Changing a minibinder against a DUF4304 protein

The target is a DUF4304 domain-containing protein from Planctomycetaceae.

Target sequence: MSPGKSPADVLFDEIVKRAVTSVLKPLGFRKSAMNFHRRHEKVIQVVNLQLSQSSSHDEKIFYVNVGVAFDEICQLANLEILEKPNEYECDFRGTRDRLECLIDNLPKQWSVQADLDVELVERQLKAAMEQLAFEFASLDGVAAYRTHRWFDRFRPKQENAQVLYILGDMDGAFHEVNHLCELFADRKTINQPKWWIDQLGLSKLSHILGTRSP

Starting binder: VLFDDLDDDDDDYDFENMTIEEYFEAQDYFFAKQGLPPDTSYASMTRAQQKKLGILYFRYRQAERRREEQQ

All structures and binding outcomes here are computer predictions, not measurements.

The first mutant is Tyr23→Gln/Glu68→Arg, and from what the model says, it likely has little effect on binding. Position 23, in the binder's first helix, only grazes the target with either side chain. Arg68, in the second helix, makes a hydrogen bond to the backbone of target Arg155, but the binder shifts and its Ile20 and Phe24 come off target Phe184. The gains and losses may cancel, and the starting design stays.

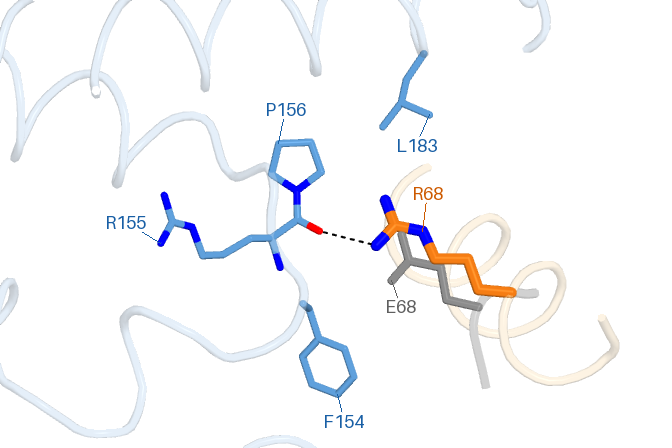
Glu68→Arg near target Phe154, Arg155 and Pro156, with the old side chain in gray, the new one in orange and target residues in blue. Here and below, any dashes link polar atoms that lie close in one sampled model; a bond that most other predictions lack is treated as absent in the text.

When Tyr42→Arg is introduced, the predicted complex is about as tight as before. In the loop between the binder's helices, Tyr42 packs against target Leu79, Phe92 and Gln199. Arginine gives up Leu79 but reaches Trp195 and hydrogen-bonds to Gln158, while the backbone bond to Gln199 survives. This looks like an even trade, and the tyrosine stays.

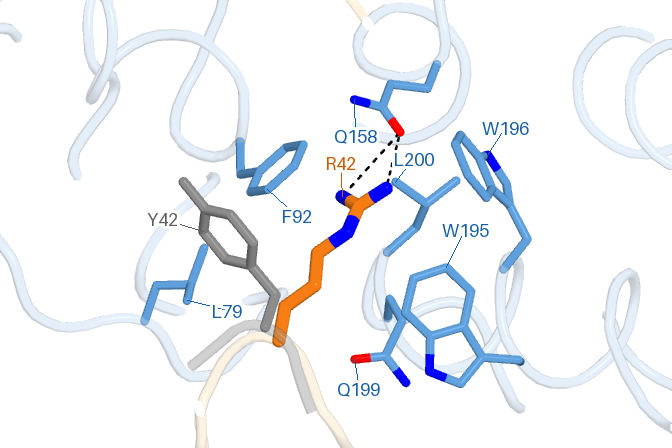
Tyr42→Arg among target Leu79, Phe92, Gln158, Trp195 and Gln199.

Next is Ser41→Phe/Tyr42→Ile, predicted to bind about as tightly as the starting design. Where serine hardly made contact, Phe41 lies against target Trp195, Asp198 and Gln199. Ile42 keeps target Phe92 and Gln199 but loses Leu79. The binder shifts and its Leu53 leaves target Trp195, which may offset the added packing. Neither change is kept.

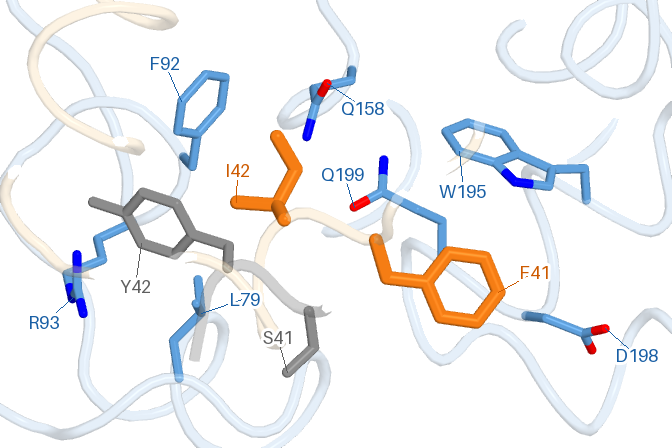
Ser41→Phe/Tyr42→Ile beside target Leu79, Phe92, Trp195, Asp198 and Gln199.

If Asp8→Tyr/Gln62→Glu is introduced, binding is expected to weaken. In the binder's N-terminal loop, Asp8 brushed target Gln53, and tyrosine finds no lasting partner. Glu62, in the second helix, puts a negative charge near target Asp97, and the binder shifts. Repulsion is a plausible cause, though the two changes cannot be separated, and both are dropped.

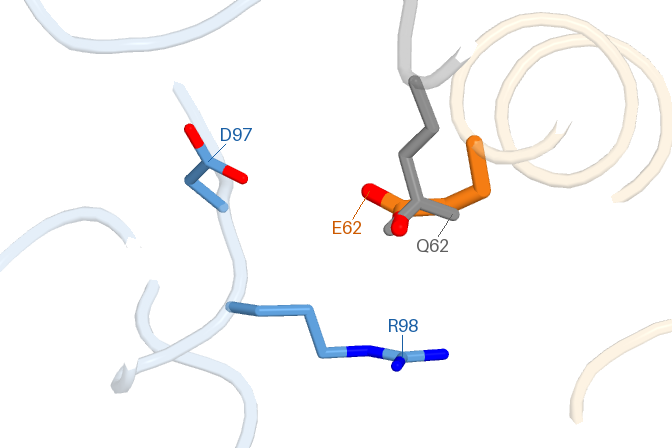
Gln62→Glu next to target Asp97 and Arg98.

Predicted binding after Gln27→Lys is stronger. In the binder's first helix, Gln27 hydrogen-bonded to target Gln192, whereas lysine rests against target Trp195, a good match for its long carbon chain and positive tip. Binder Phe24 also reaches Trp195, and Ile20 reaches target Trp196. The helix seems better seated on these tryptophans, and this becomes the best design so far, with Lys27 carried forward.

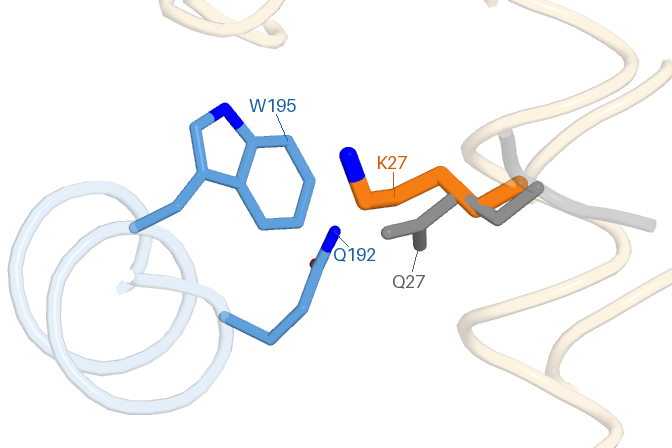
Gln27→Lys with target Gln192 and Trp195.

From what the model says, Asp10→Tyr likely diminishes binding greatly. Binder Asp10 only skims target Gln50 and Arg98, and tyrosine has no stable contact. The first helix also loses its new packing from Ile20 and Phe24. The local contacts don't explain so large a drop, though a small acid may suit the neighborhood of Arg98. Asp10 stays.

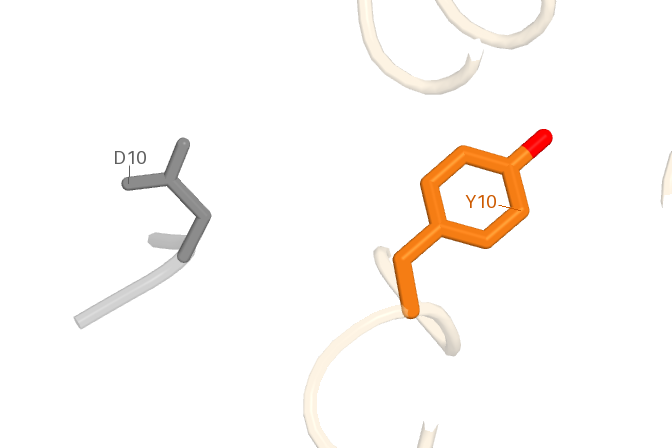
Asp10→Tyr, with the old binder laid onto the new pose and no target residue close enough to be drawn.

When Ala43→Tyr/Tyr57→Phe is introduced, the predicted complex is far weaker, and the model cannot place the binder with confidence. Ala43, in the connecting loop, lightly touched target Asn78 and Leu79, while Tyr57, in the second helix, packed against target Gln158. Added bulk at 43 or the missing hydroxyl at 57 could be responsible, but there is no reliable structure to judge from. Both changes are discarded.

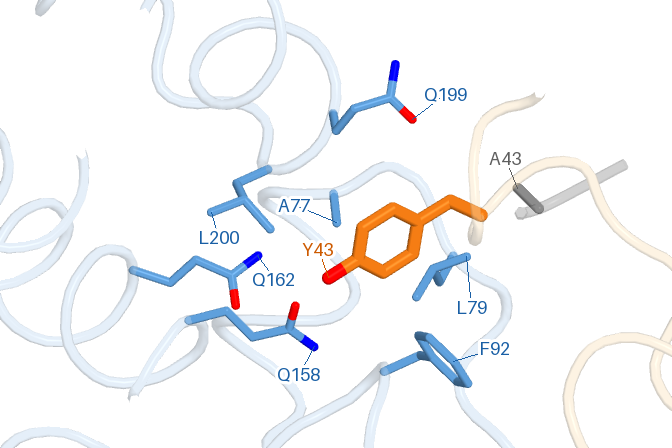
Ala43→Tyr with target Ala77, Leu79, Phe92 and Gln199.

With Glu21→Lys, the resulting binder is predicted to hold about as well as the best design so far. In the first helix, Glu21 packs against target Phe184 and hydrogen-bonds to the backbone of Ala185 and Asp186. Lysine keeps none of this, which suggests those contacts contribute little. The change is not adopted.

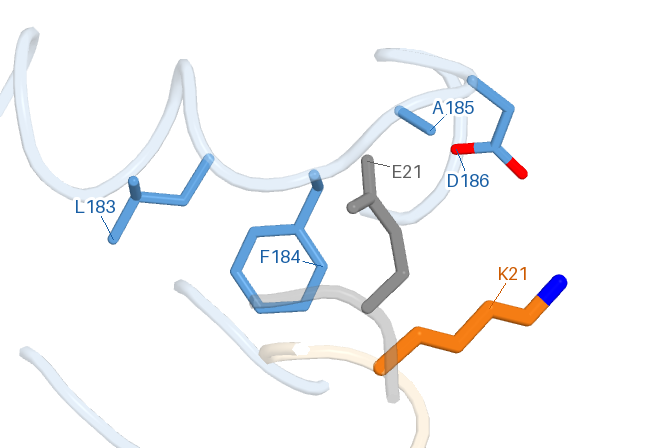
Glu21→Lys beside target Phe184, Ala185 and Asp186.

If Glu64→Lys goes into the binder's second helix, binding is expected to weaken. Neither side chain holds a steady contact, yet the binder moves and its Arg61 loses a salt bridge to target Asp97. The effect looks indirect: glutamate may help position the neighboring binder arginines. Glu64 stays.

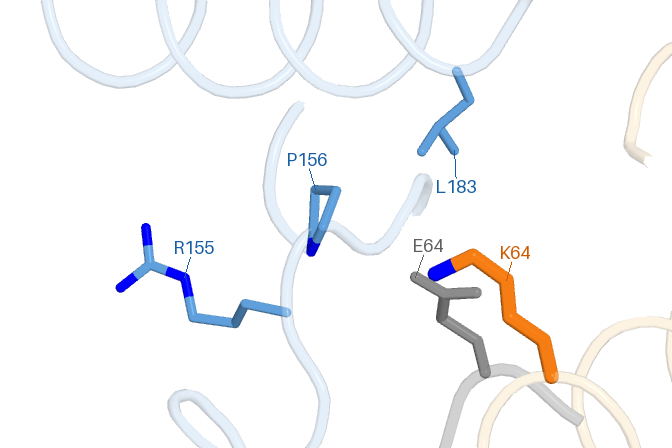
Glu64→Lys near target Arg155, Pro156 and Leu183.

Predicted binding after Tyr42→Arg, now made alongside Lys27, is weaker. Arginine again swaps target Leu79 for a hydrogen bond to Gln158, but this time it misses Trp195. The binder shifts, and its Ile20 leaves target Leu183 and Trp196. A trade that was even in the starting design seems to disturb the reseated first helix, so Tyr42 remains.

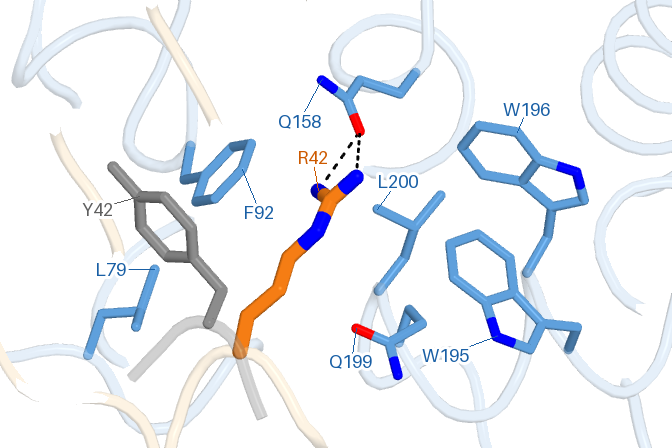
Tyr42→Arg with target Leu79, Phe92, Gln158, Trp196 and Gln199.

From what the model says, Tyr60→His likely leaves binding about the same. Either ring, projecting from the second helix, just brushes target Leu183. Next door, binder Arg61 exchanges salt bridges with target Asp97 and Glu159 for hydrogen bonds to the backbone of Phe154 and Pro156, apparently with no net benefit. The tyrosine is retained.

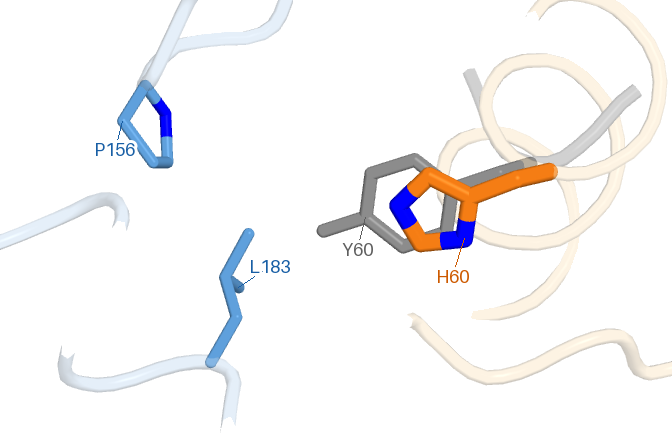
Tyr60→His beside target Pro156 and Leu183.

When Asp9→Arg/Gly54→Ser is introduced, the predicted complex is tighter. Asp9 only grazed target Gln53, but Arg9 packs against target Gln50, Glu87 and Tyr88 and forms a salt bridge with Glu87. In the second helix, Gly54 made little contact, while Ser54 fits against target Tyr88 and Asp91 and hydrogen-bonds to the Tyr88 backbone. Binder Asp11 also settles onto target Ser52 and Gln53.

Charge pairing may anchor the loop while the small hydroxyl fills a gap under the helix, though the credit cannot be divided. Both changes join Lys27 in the best design so far.

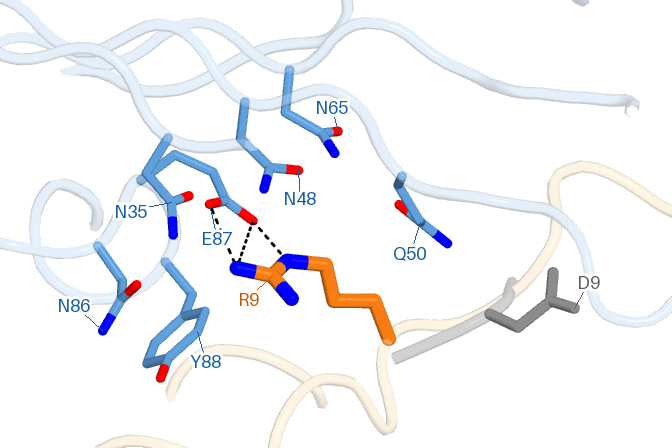
Asp9→Arg with target Gln50, Glu87 and Tyr88.

The next mutant, Glu64→Val, is predicted to be a far looser binder. Glu64 now packs against target Pro156, while valine touches Leu183 instead. Farther away, binder Asp10 and Asp11 lose hydrogen bonds to target Gln50, Arg98 and Ser52. As with lysine, removing the glutamate seems to unsettle other contacts, though the local packing doesn't show why. The change is dropped.

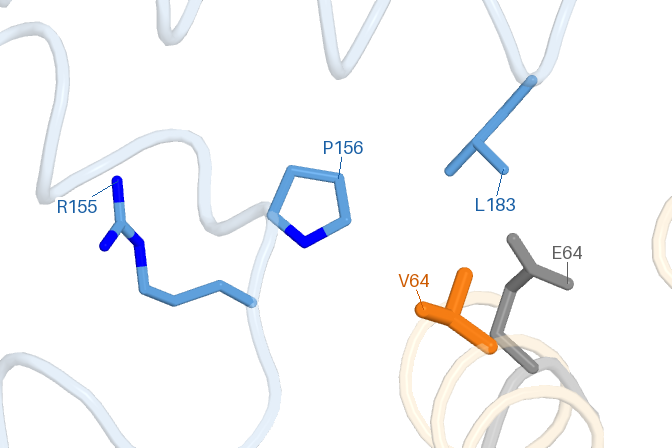
Glu64→Val near target Arg155, Pro156 and Leu183.

If Asp10→Thr is introduced, binding is expected to weaken sharply. The backbone of binder Asp10 now hydrogen-bonds to target Gln50 and Arg98. Threonine loses these bonds, and binder Arg9 lets go of target Gln50, Glu87 and Tyr88. Since both a bulky and a small replacement fare badly, aspartate's charge or shape probably helps set the loop's position, and it stays.

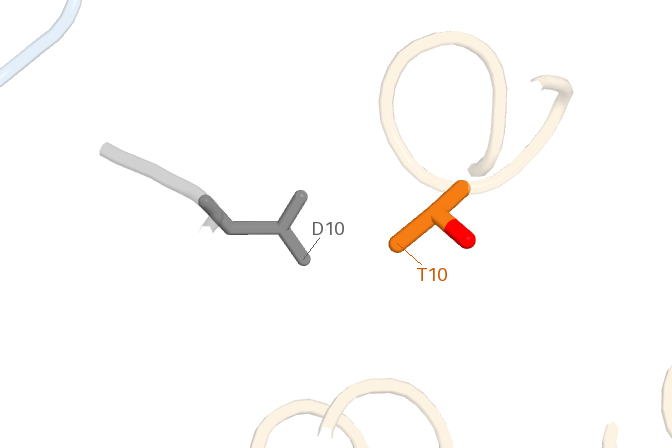
Asp10→Thr, with the old binder laid onto the new pose and no target residue near enough to be drawn.

Predicted binding after Tyr57→Ser/Phe58→Tyr is much weaker, and no trustworthy placement of the binder emerges. In the second helix, Tyr57 packed against target Asp91, Phe92, Gln158 and Trp196, and Phe58 lay along the target strand from Arg96 to Arg98. Serine is probably too small to fill the first site, but the added hydroxyl at 58 may also matter. Neither change is kept.

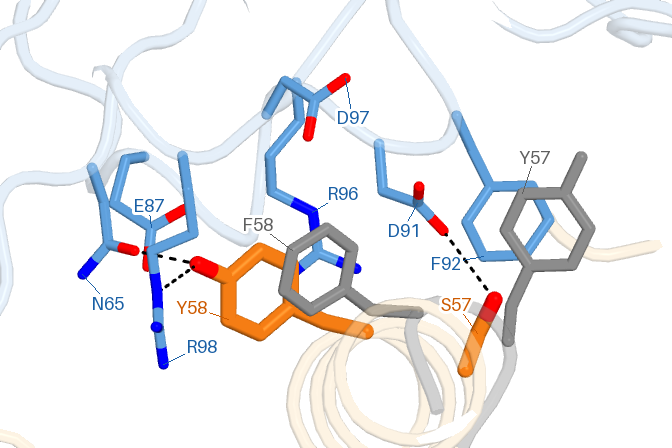
Tyr57→Ser/Phe58→Tyr with target Asp91, Phe92, Arg96, Asp97 and Arg98.

From what the model says, Ile20→Pro/Tyr60→Phe likely diminishes binding. Ile20 nestled against target Leu183, Phe184 and Trp196, whereas proline only skims Leu183, and binder Phe24 loses both target tryptophans. Phe60 packs against target Leu183 and Phe184, where tyrosine touched Pro156. Lost hydrophobic packing along the first helix is a likely cause, although neither change is tested alone. Both are set aside.

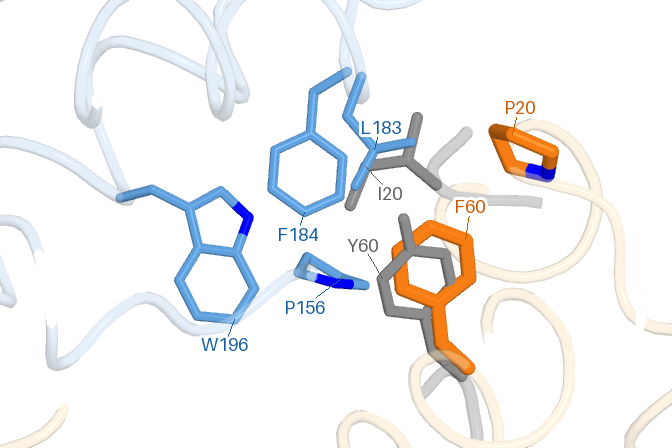
Ile20→Pro/Tyr60→Phe among target Pro156, Leu183, Phe184 and Trp196.

When Tyr42→Phe/Tyr57→Ser is introduced, the predicted complex is far weaker. Phe42 preserves the tyrosine's contacts with target Leu79, Phe92 and Gln199. Ser57 keeps only a faint touch on target Asp91, the binder shifts, and its Arg9 comes away. That points toward the missing ring at 57, without ruling out a cost at 42. Both tyrosines stay.

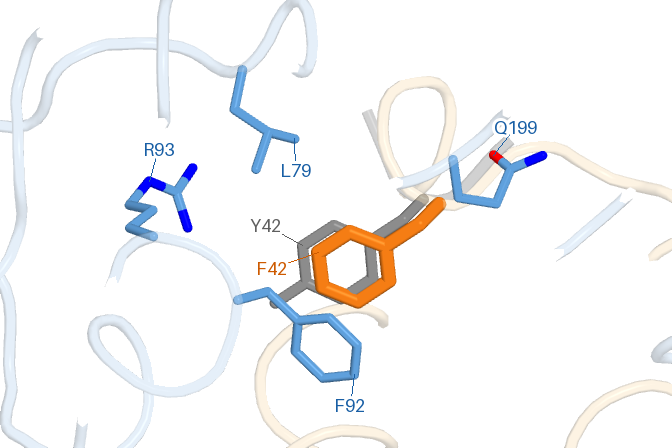
Tyr42→Phe beside target Leu79, Phe92 and Gln199.

With Tyr23→Trp, the resulting binder is predicted to be looser than the best design so far. Tyr23 brushes target Phe92, and the larger ring finds no stable contact. Binder Asp10 loses its bond to target Gln50, and Arg61 loses target Arg96 and Asp97. The contacts at position 23 don't account for these distant losses, and the change is not kept.

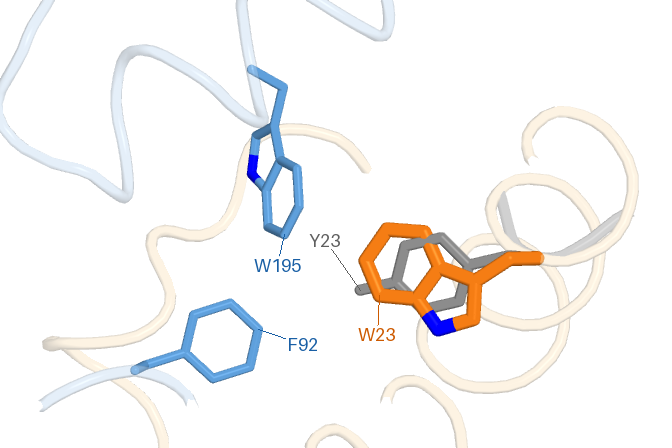
Tyr23→Trp near target Phe92 and Trp195.

The best design overall carries Asp9→Arg/Gln27→Lys/Gly54→Ser. It is predicted to bind far better than the starting design, and its interface is modelled with confidence.

Final binder: VLFDDLDDRDDDYDFENMTIEEYFEAKDYFFAKQGLPPDTSYASMTRAQQKKLSILYFRYRQAERRREEQQ

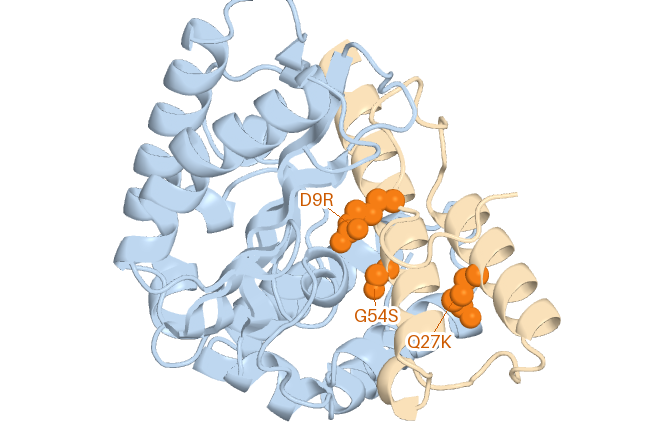
The whole final complex, with the target in pale blue, the binder in pale orange and the side chains that differ from the start as orange spheres.

The predictions favor a binder that covers the target's hydrophobic patch of Leu183, Phe184, Trp195 and Trp196. Binder Ile20, Phe24, Phe31 and Leu53 supply nonpolar side chains there, and position 27 does better with lysine against Trp195 than with glutamine. The second helix appears to need Tyr57 against target Phe92, Gln158 and Trp196, with Phe58 on the adjoining strand, although both were only changed in pairs. Binder position 42 is more flexible, keeping its backbone bond to target Gln199 with every side chain tried, but no mutant replacing its tyrosine comes out ahead.

Around that core, the model favors pairing the target's acids with arginines: binder Arg9 with Glu87, Arg47 with Glu89, and Arg61 and Arg65 with Asp97. Arg9 helps in combination with a small hydrogen-bonding serine at 54, beside target Tyr88. Binder Asp10 and Glu64 are best left as they are, since every replacement lowers predicted binding even when their own contacts look modest. The predictions also argue against tryptophan at binder position 23 and, less certainly, against proline at 20 or an acid at 62 facing target Asp97.